The target, leucine-responsive regulatory protein, has this sequence: MIKGSVSLVDASKVGRPITIMVQVTIENERLDLLEEDKQRFVTCPQVQQVYYVTGDFDFLLVINVRDMAEYEALTRELFFASGNIKSFRTIVSMQNAKQEMTVIIE

The starting binder is a 117-residue nanobody (VHH): QLQLVESGGGLVQAGGSMRLSCAASGFIITYLVGWHRQAPGKQRELVAKIFFSRTSYDDSVKGRFTISRDNTKNTVYLQMNSLKVEDTAVYYCAAAEDYRPDAWDYWGQGTQVTVSS

Structure prediction before any mutation:
């Protein structure tokens, strides 16, 4: 059974070749503040994936940008504009060795 | 491992200028670098920091000091103008992996700046 189809686009071919993973720690996990942070991340067009995770931080973001100046500008609206972001760590991909959205069907 | 090495300190007359350099070595990309200073008998204080091109300054140095970065040399500078005797301190550069307001992961050895009247 096929539930839908998607078209995959190589971000480097459409002008946003830089992939950045960001580990975000929030200050307060109160439900209303958490939802505000999540919605801000989800509605940002450059943010491709948002995960609320277990472990030493709270959110993992996958972001595609055209250059690091665009990323710096995004940090203002995503992280610095909010009073609820305790810290974030920037991890720039040097090579996207594998980037798949499909899953193996057994 | 990341190492930070400060240079450019020394003796200068009040009203003068001096530029400090902080060279980073190793594979770690230092997006966040801060200059700190510690005067005798005082606590170490943040003077200026830079995140990519975004800068911020302590009020006591605003307008007199400028932090800048040269990515081709992996070096951060502190240009200090209109120096005052109270600017006398050991100046340290520091770097952090996380952007957070109150912790630094790597420190240089420090360079002495002495401002004489």
């Amino acid at each position: 059974m096929i539930k839908g189809s998607v078209s995959l686009v190589d971000a480097s071919k459409v002008g946003r070749p830089i992939t950045i993973m960001v580990q975000v720690t929030i200050e307060n996990e109160r439900l209303d503040l958490l939802e505000e942070d999540k919605q801000r991340f989800v509605t940002c067009p450059q943010v491709q994936q948002v995960y609320y995770v277990t472990g030493d931080f709270d959110f993992l973001l996958v972001i595609n940008v055209r250059d690091m100046a665009e990323y710096e500008a995004l940090t203002r609206e995503l992280f610095f504009a909010s009073g609820n972001i305790k810290s974030f760590r920037t991890i720039v991909s040097m090579q996207n060795a594998k980037q798949e959205m499909t899953v193996i069907i057994e | 491992q990341l190492q930070l090495v400060e240079s450019g300190g020394g003796l200068v007359q009040a009203g003068g200028s001096m530029r400090l350099s902080c060279a980073a070595s190793g594979f770690i990309i230092t997006y966040l670098v801060g200059w700190h200073r510690q005067a005798p008998g005082k606590q170490r204080e943040l003077v200026a920091k830079i995140f990519f091109s975004r800068t911020s300054y302590d009020d006591s140095v605003k307008g007199r000091f400028t932090i800048s970065r040269d990515n081709t040399k992996n070096t951060v500078y502190l240009q200090m103008n209109s120096l005052k005797v109270e600017d006398t301190a050991v100046y340290y550069c520091a770097a952090a992996e996380d952007y957070r307001p109150d912790a630094w992961d790597y420190w240089g050895q420090g360079t002495q700046v002495t401002v004489s009247s």

Residues are numbered sequentially along each chain, not by an antibody scheme. All structures and effects on binding described here come from computational prediction, not from experiment.

The site has a helical side, with target M68, Y71, E72, T75, R76 and F80, and a strand side, with target T25, K86 to T90, and V92. In the starting design, CDR2 residues F51 to R54 mainly face the helical side, while CDR3 residues E97 to Y99 lie along the strand.

## Mutant 1: F52->N/Y99->N

According to the structural model, F52->N/Y99->N decreases binding to the target. Binder F52 rests against target M68, Y71 and E72, while binder Y99 lies against target F80 and F88 and makes a backbone hydrogen bond with F88. Small, polar asparagines probably cannot replace these rings, but the mutant cannot be placed reliably, and neither mutation can be singled out.

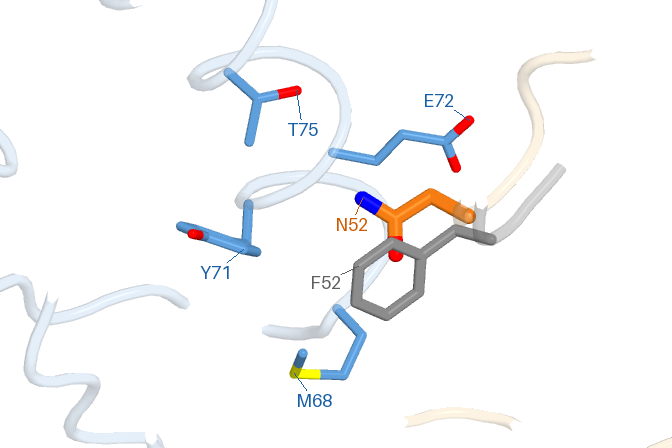
F52->N laid onto the earlier pose near target M68, Y71, E72 and T75, with the old side chain gray, the new one orange and target residues blue. Only one of the repeated predictions is pictured each time, with dashes for its possible hydrogen bonds; the description keeps to bonds found in a majority of the models.

## Mutant 2: F52->R

With F52->R alone, the binder is predicted to be a looser partner for the target. Its position is uncertain, but the likely trouble is that a flexible, charged side chain replaces the ring covering target M68 and Y71. Having the acidic target E72 nearby does not appear to compensate.

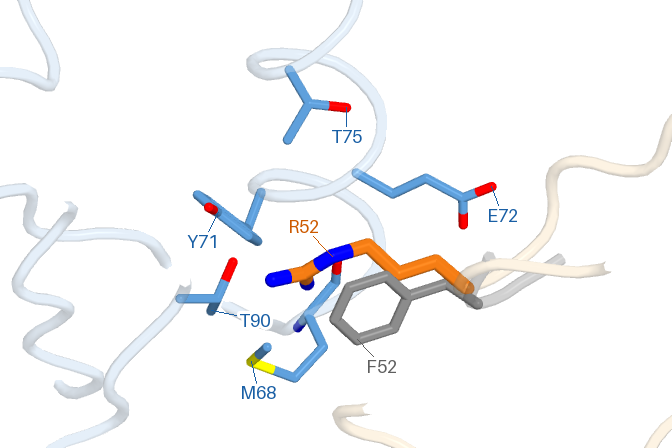
F52->R laid onto the earlier pose, with target M68, Y71, E72, T75 and T90.

## Mutant 3: R54->G/E97->D

Introducing R54->G/E97->D lowers the binder's predicted affinity. Binder R54 leans on target F80, although it sits near the like charge of target R76, and binder E97 forms a salt bridge with target R89. Glycine gives up the packing, and the shorter aspartate may reach R89 less easily. Without a dependable pose, either could be responsible.

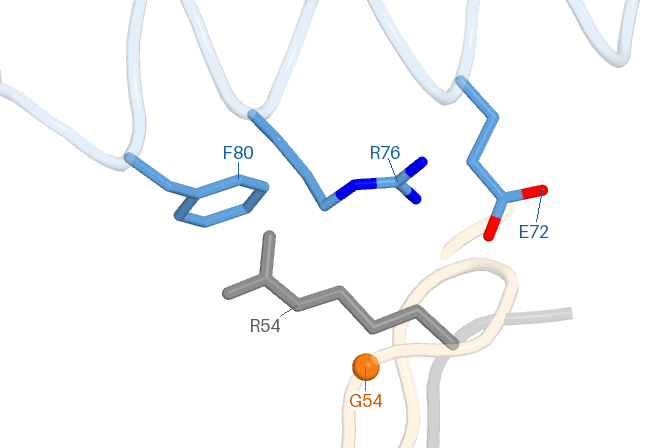
R54->G beside target E72, R76 and F80.

## Mutant 4: F52->Y/S53->Y

The binder with F52->Y/S53->Y is predicted to underperform the running best. Binder F52 gains a hydroxyl in the largely nonpolar surroundings of target M68 and Y71, and a bulky ring replaces binder S53, which hydrogen bonds to target E72 through both backbone and side chain. Either could spoil the fit of CDR2, but the new contacts are too uncertain to read.

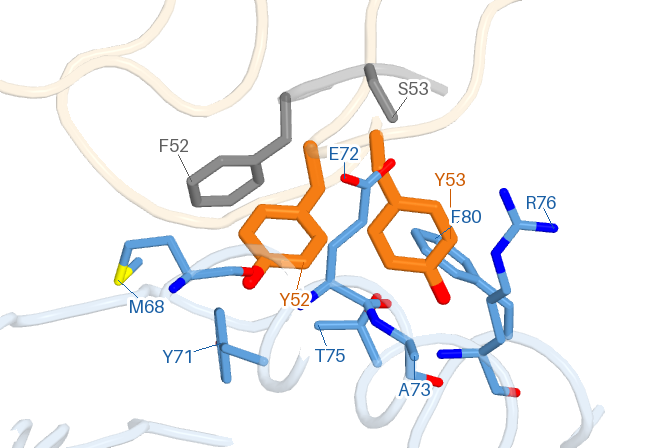
F52->Y/S53->Y laid onto the earlier pose, among target residues including M68, Y71, E72 and R76.

## Mutant 5: S53->R

The S53->R variant is expected to bind more weakly than the running best. An arginine facing target E72 looks attractive on charge alone, but it removes the serine hydroxyl that already bonds to that glutamate. No trustworthy pose emerges, so a preference for the short hydrogen bond is only an inference.

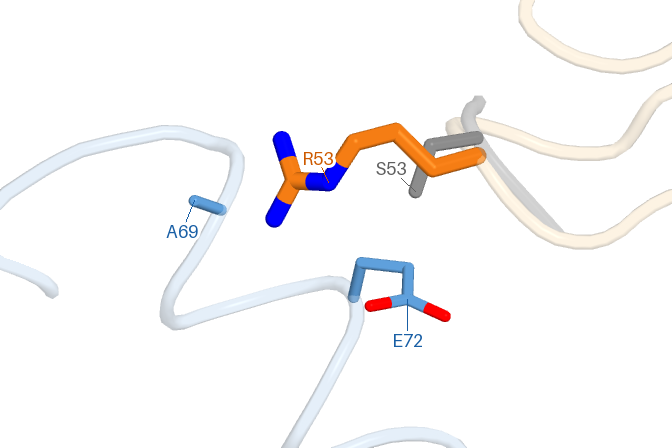
S53->R with target A69 and E72.

## Mutant 6: F51->Q

In the model, F51->Q weakens binding. Binder F51 nestles against target T75, F80 and F88, where the helical and strand sides meet. The mutant's placement is unresolved, but a polar glutamine is plausibly a poor substitute against this aromatic patch.

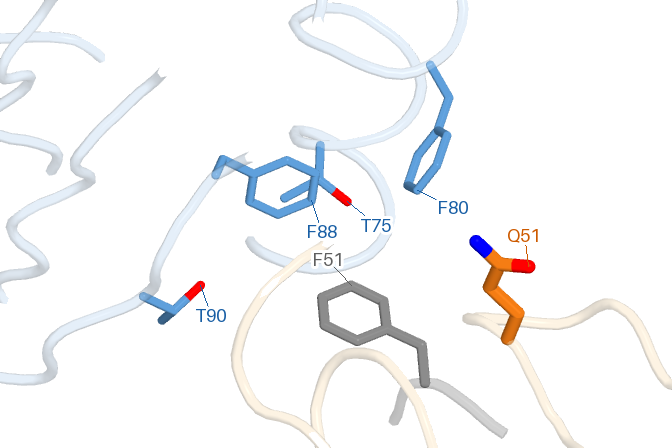
F51->Q with target T75, F80, F88 and T90.

## Mutant 7: E97->D/Y99->M

Building in E97->D/Y99->M is predicted to make the binder a looser partner. The acid paired with target R89 becomes shorter, and the ring against target F80 and F88 becomes a flexible chain. Methionine is hydrophobic but may cover those rings less well. With two mutations and no reliable pose, the cause stays open.

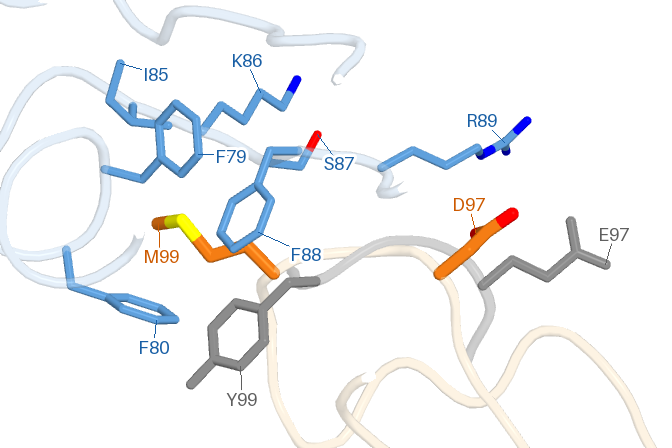
E97->D/Y99->M among target residues including F80, S87, F88 and R89.

## Mutant 8: Y31->Q/D98->E

Introducing Y31->Q/D98->E greatly increases predicted affinity, and this mutant replaces the start as the running best. In CDR1, Y31 only grazes target T90 and V92. Q31 makes no lasting contact, but its neighbor T30 now settles against target T90.

In CDR3, D98 packs and forms a salt bridge with target R89. The longer E98 instead hydrogen bonds to target S87 and lies along S87, F88 and R89. Its extra reach may suit the strand, and removing the tyrosine may let CDR1 sit closer, but the gain belongs to the pair.

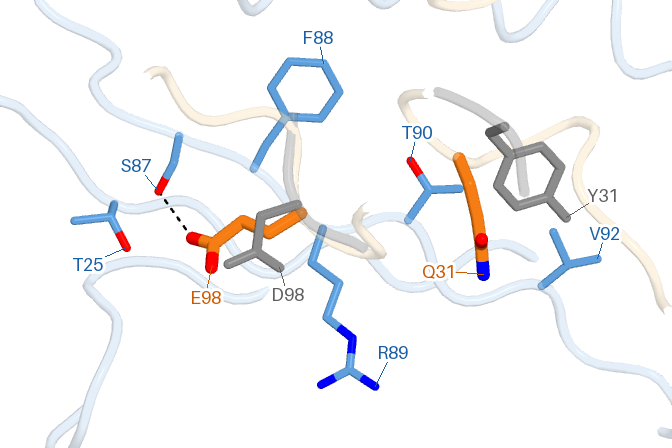
Y31->Q/D98->E with target T25, S87, F88, R89, T90 and V92.

## Mutant 9: R54->M/E97->W

The binder with R54->M/E97->W falls short of the running best in predicted binding. Binder M54 keeps the contact with target F80 and adds target R76, while binder W97 rests on target R89 without the salt bridge. Elsewhere, binder F51 loses target T75 and binder E98 loses target F88. The missing charge pair is a plausible cost, though it is not isolated here.

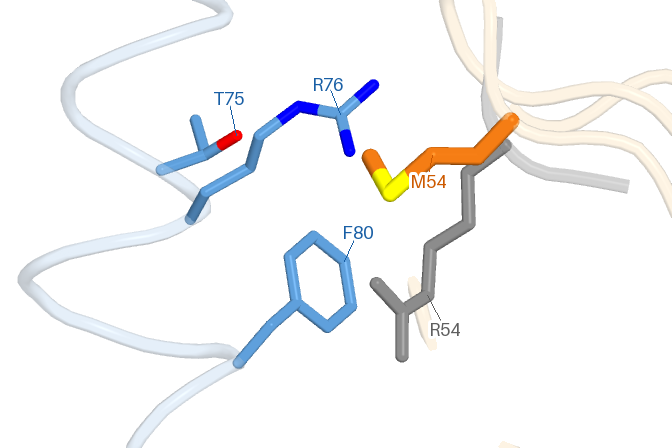
R54->M with target T75, R76 and F80.

## Mutant 10: S53->E/R100->Q

The S53->E/R100->Q variant is expected to show weaker binding than the running best. Binder E53 loses the hydrogen bonds to target E72 and hardly meets it, as one might expect of two acids. Binder R100 only brushes target K86 and S87, whereas Q100 gains a backbone hydrogen bond to S87. Binder E98 again leaves target F88. Position 53 seems the likelier source of the loss.

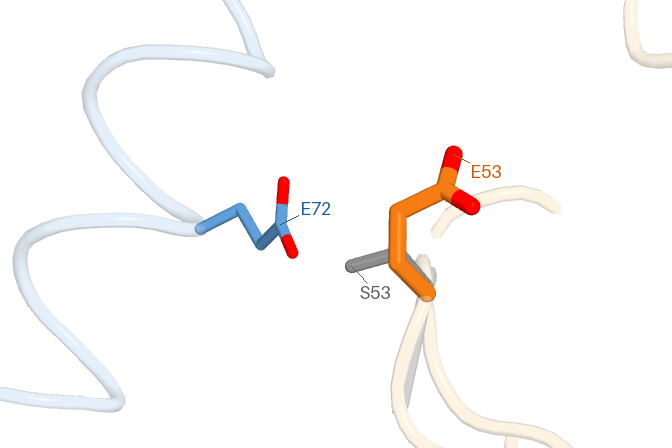
S53->E with target E72.

## Mutant 11: S53->R

According to the model, S53->R decreases binding in the Y31->Q/D98->E background too. This time the contacts are readable: binder R53 keeps the backbone hydrogen bond to target E72, packs against it and forms a salt bridge, while binder E98 loses target F88. These contacts do not readily explain the decline. Perhaps an exposed salt bridge from a mobile side chain is worth less than serine's compact hydrogen bond.

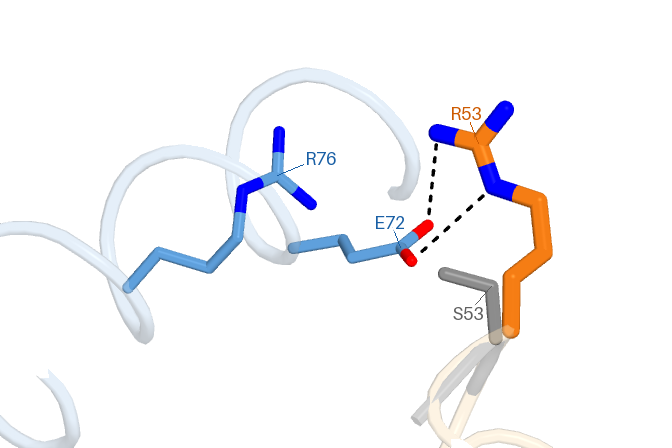
S53->R with target E72 and R76.

## Mutant 12: R100->G

With R100->G, the binder is predicted to be a tighter partner, and the mutation is carried forward. Glycine, like arginine, only skims target K86 and S87, so no new contact accounts for the gain. Removing a positive charge near target K86 may help, as may a more pliable CDR3 backbone. Binder E98 loses target F88 here as well, so that loss alone is unlikely to explain the preceding setbacks.

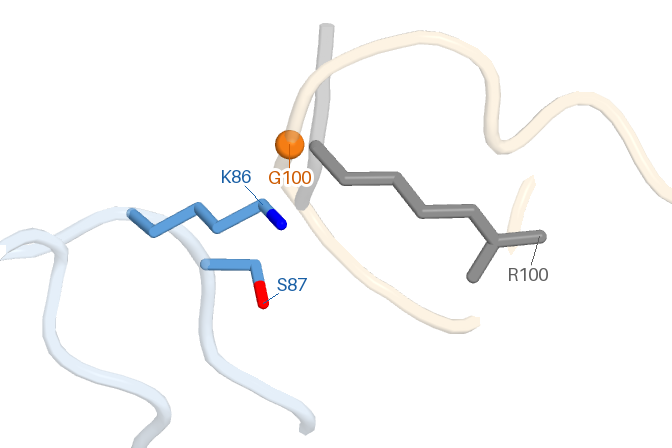
R100->G with target K86 and S87.

## Mutant 13: R54->H

Introducing R54->H sharply reduces computed affinity. Binder R54 lies against target F80, and H54 touches both F80 and target R76, so the contacts do not account for so large a drop. A short, rigid ring may fit this spot less well than arginine's long, adaptable chain.

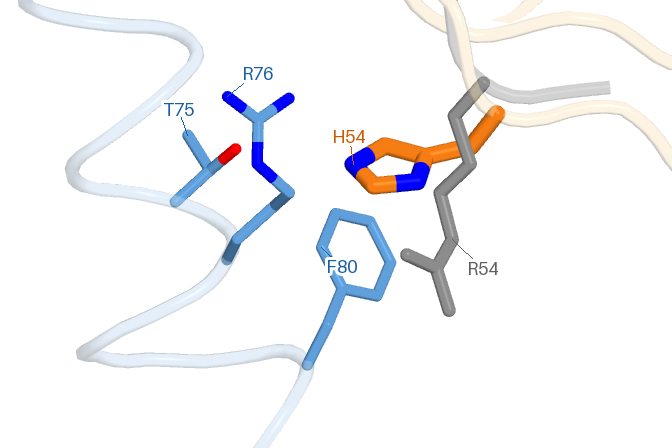
R54->H with target T75, R76 and F80.

## Mutant 14: I29->V/R54->G

The binder with I29->V/R54->G is predicted to underperform the running best. In CDR1, I29 reaches target M68, which the shorter valine no longer holds. Binder G54 gives up target F80, and binder F51 slips off target T75. Thinner packing on the helical side probably explains the result, with either mutation or both contributing.

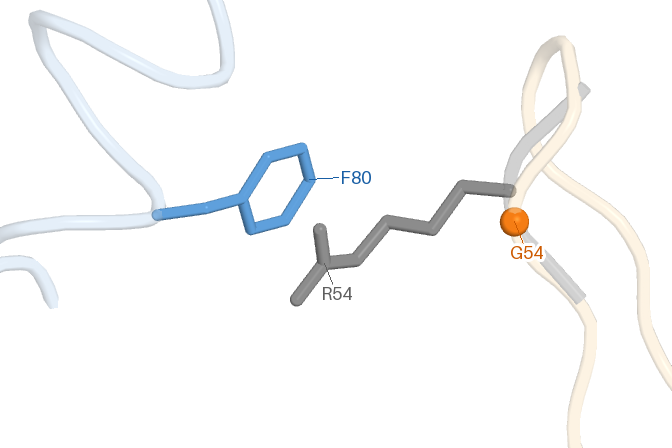
R54->G with target F80.

## Mutant 15: P101->S

The P101->S variant is expected to bind more strongly than the running best, and takes its place. Binder P101 has no persistent contact with the target, and serine only just reaches target S87. That seems too little to explain the gain. Releasing proline's backbone constraint may instead let CDR3 lie more comfortably along the strand.

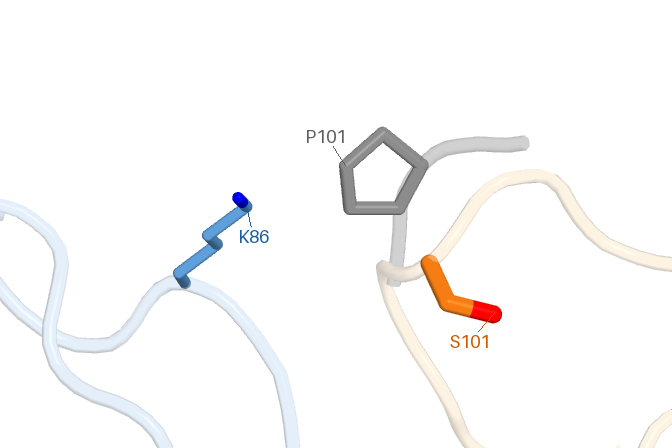
P101->S with target K86.

## Mutant 16: A103->R

In the model, A103->R leaves binding about the same, and the running best keeps its alanine. Neither residue at this CDR3 position makes steady contact with the target, which probably explains why the added size and charge matter so little.

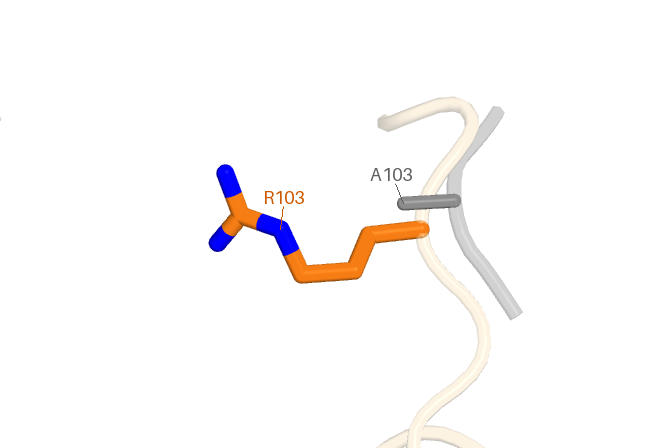
A103->R, with no target residue close enough to be drawn.

## Mutant 17: F51->Y/S53->K

Building in F51->Y/S53->K gives the target what is predicted to be a looser partner. Binder Y51 stays against target F80 and F88 but loses T75, perhaps because of its added hydroxyl. Binder K53 loses the hydrogen bonds to target E72 and scarcely touches it, despite the opposite charge. Either loss could contribute.

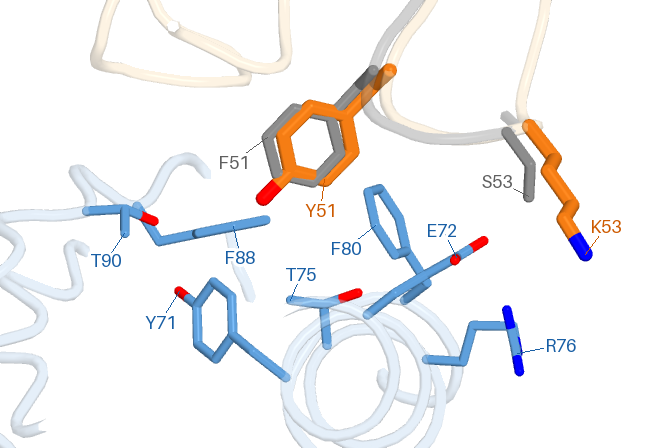
F51->Y/S53->K among target residues including E72, T75, F80 and F88.

## The overall best and what the target wants

The best design is mutant 15, which carries Y31->Q/D98->E/R100->G/P101->S. It is predicted to bind far better than the start, and its interface is modeled with confidence.

Its sequence is: QLQLVESGGGLVQAGGSMRLSCAASGFIITQLVGWHRQAPGKQRELVAKIFFSRTSYDDSVKGRFTISRDNTKNTVYLQMNSLKVEDTAVYYCAAAEEYGSDAWDYWGQGTQVTVSS

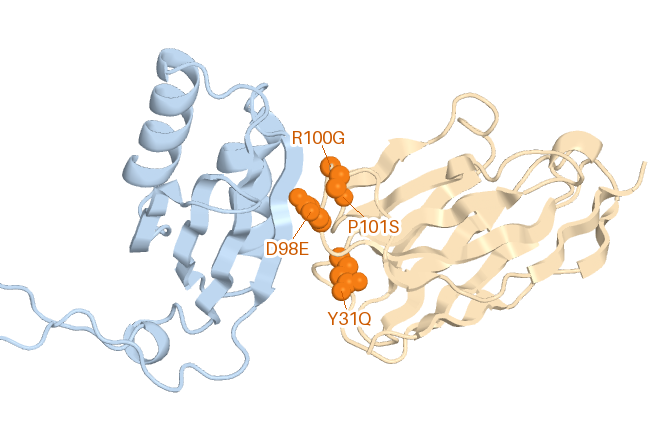
The whole final complex, with the target pale blue, the binder pale orange and the side chains that differ from the start as orange spheres.

The predictions favor an aromatic core: binder F51 against target T75, F80 and F88, binder F52 against target M68, Y71 and E72, and binder Y99 against target F80 and F88. Beside it, they favor a small serine at binder position 53, hydrogen bonded to target E72, and a long arginine at 54, resting on target F80. Single mutations support the choices at 51 to 54, whereas Y99 is changed only in pairs. In CDR1, I29 and T30 add packing on target M68 and T90, respectively.

Along the strand, the predictions favor glutamates at binder positions 97 and 98. Both form salt bridges with target R89 in the final design, and E98 also hydrogen bonds to target S87, although its benefit cannot be separated from that of binder Q31. At binder positions 100 and 101, glycine and serine do better than arginine and proline while making little contact.

The changes to avoid, on these predictions, are polar replacements for the core rings, large or charged residues at 53, and histidine at 54. Shortening or removing the acid at 97 also fares poorly, though always alongside another mutation. An opposite charge or an extra contact is not enough to improve predicted binding when it displaces a residue that already fits.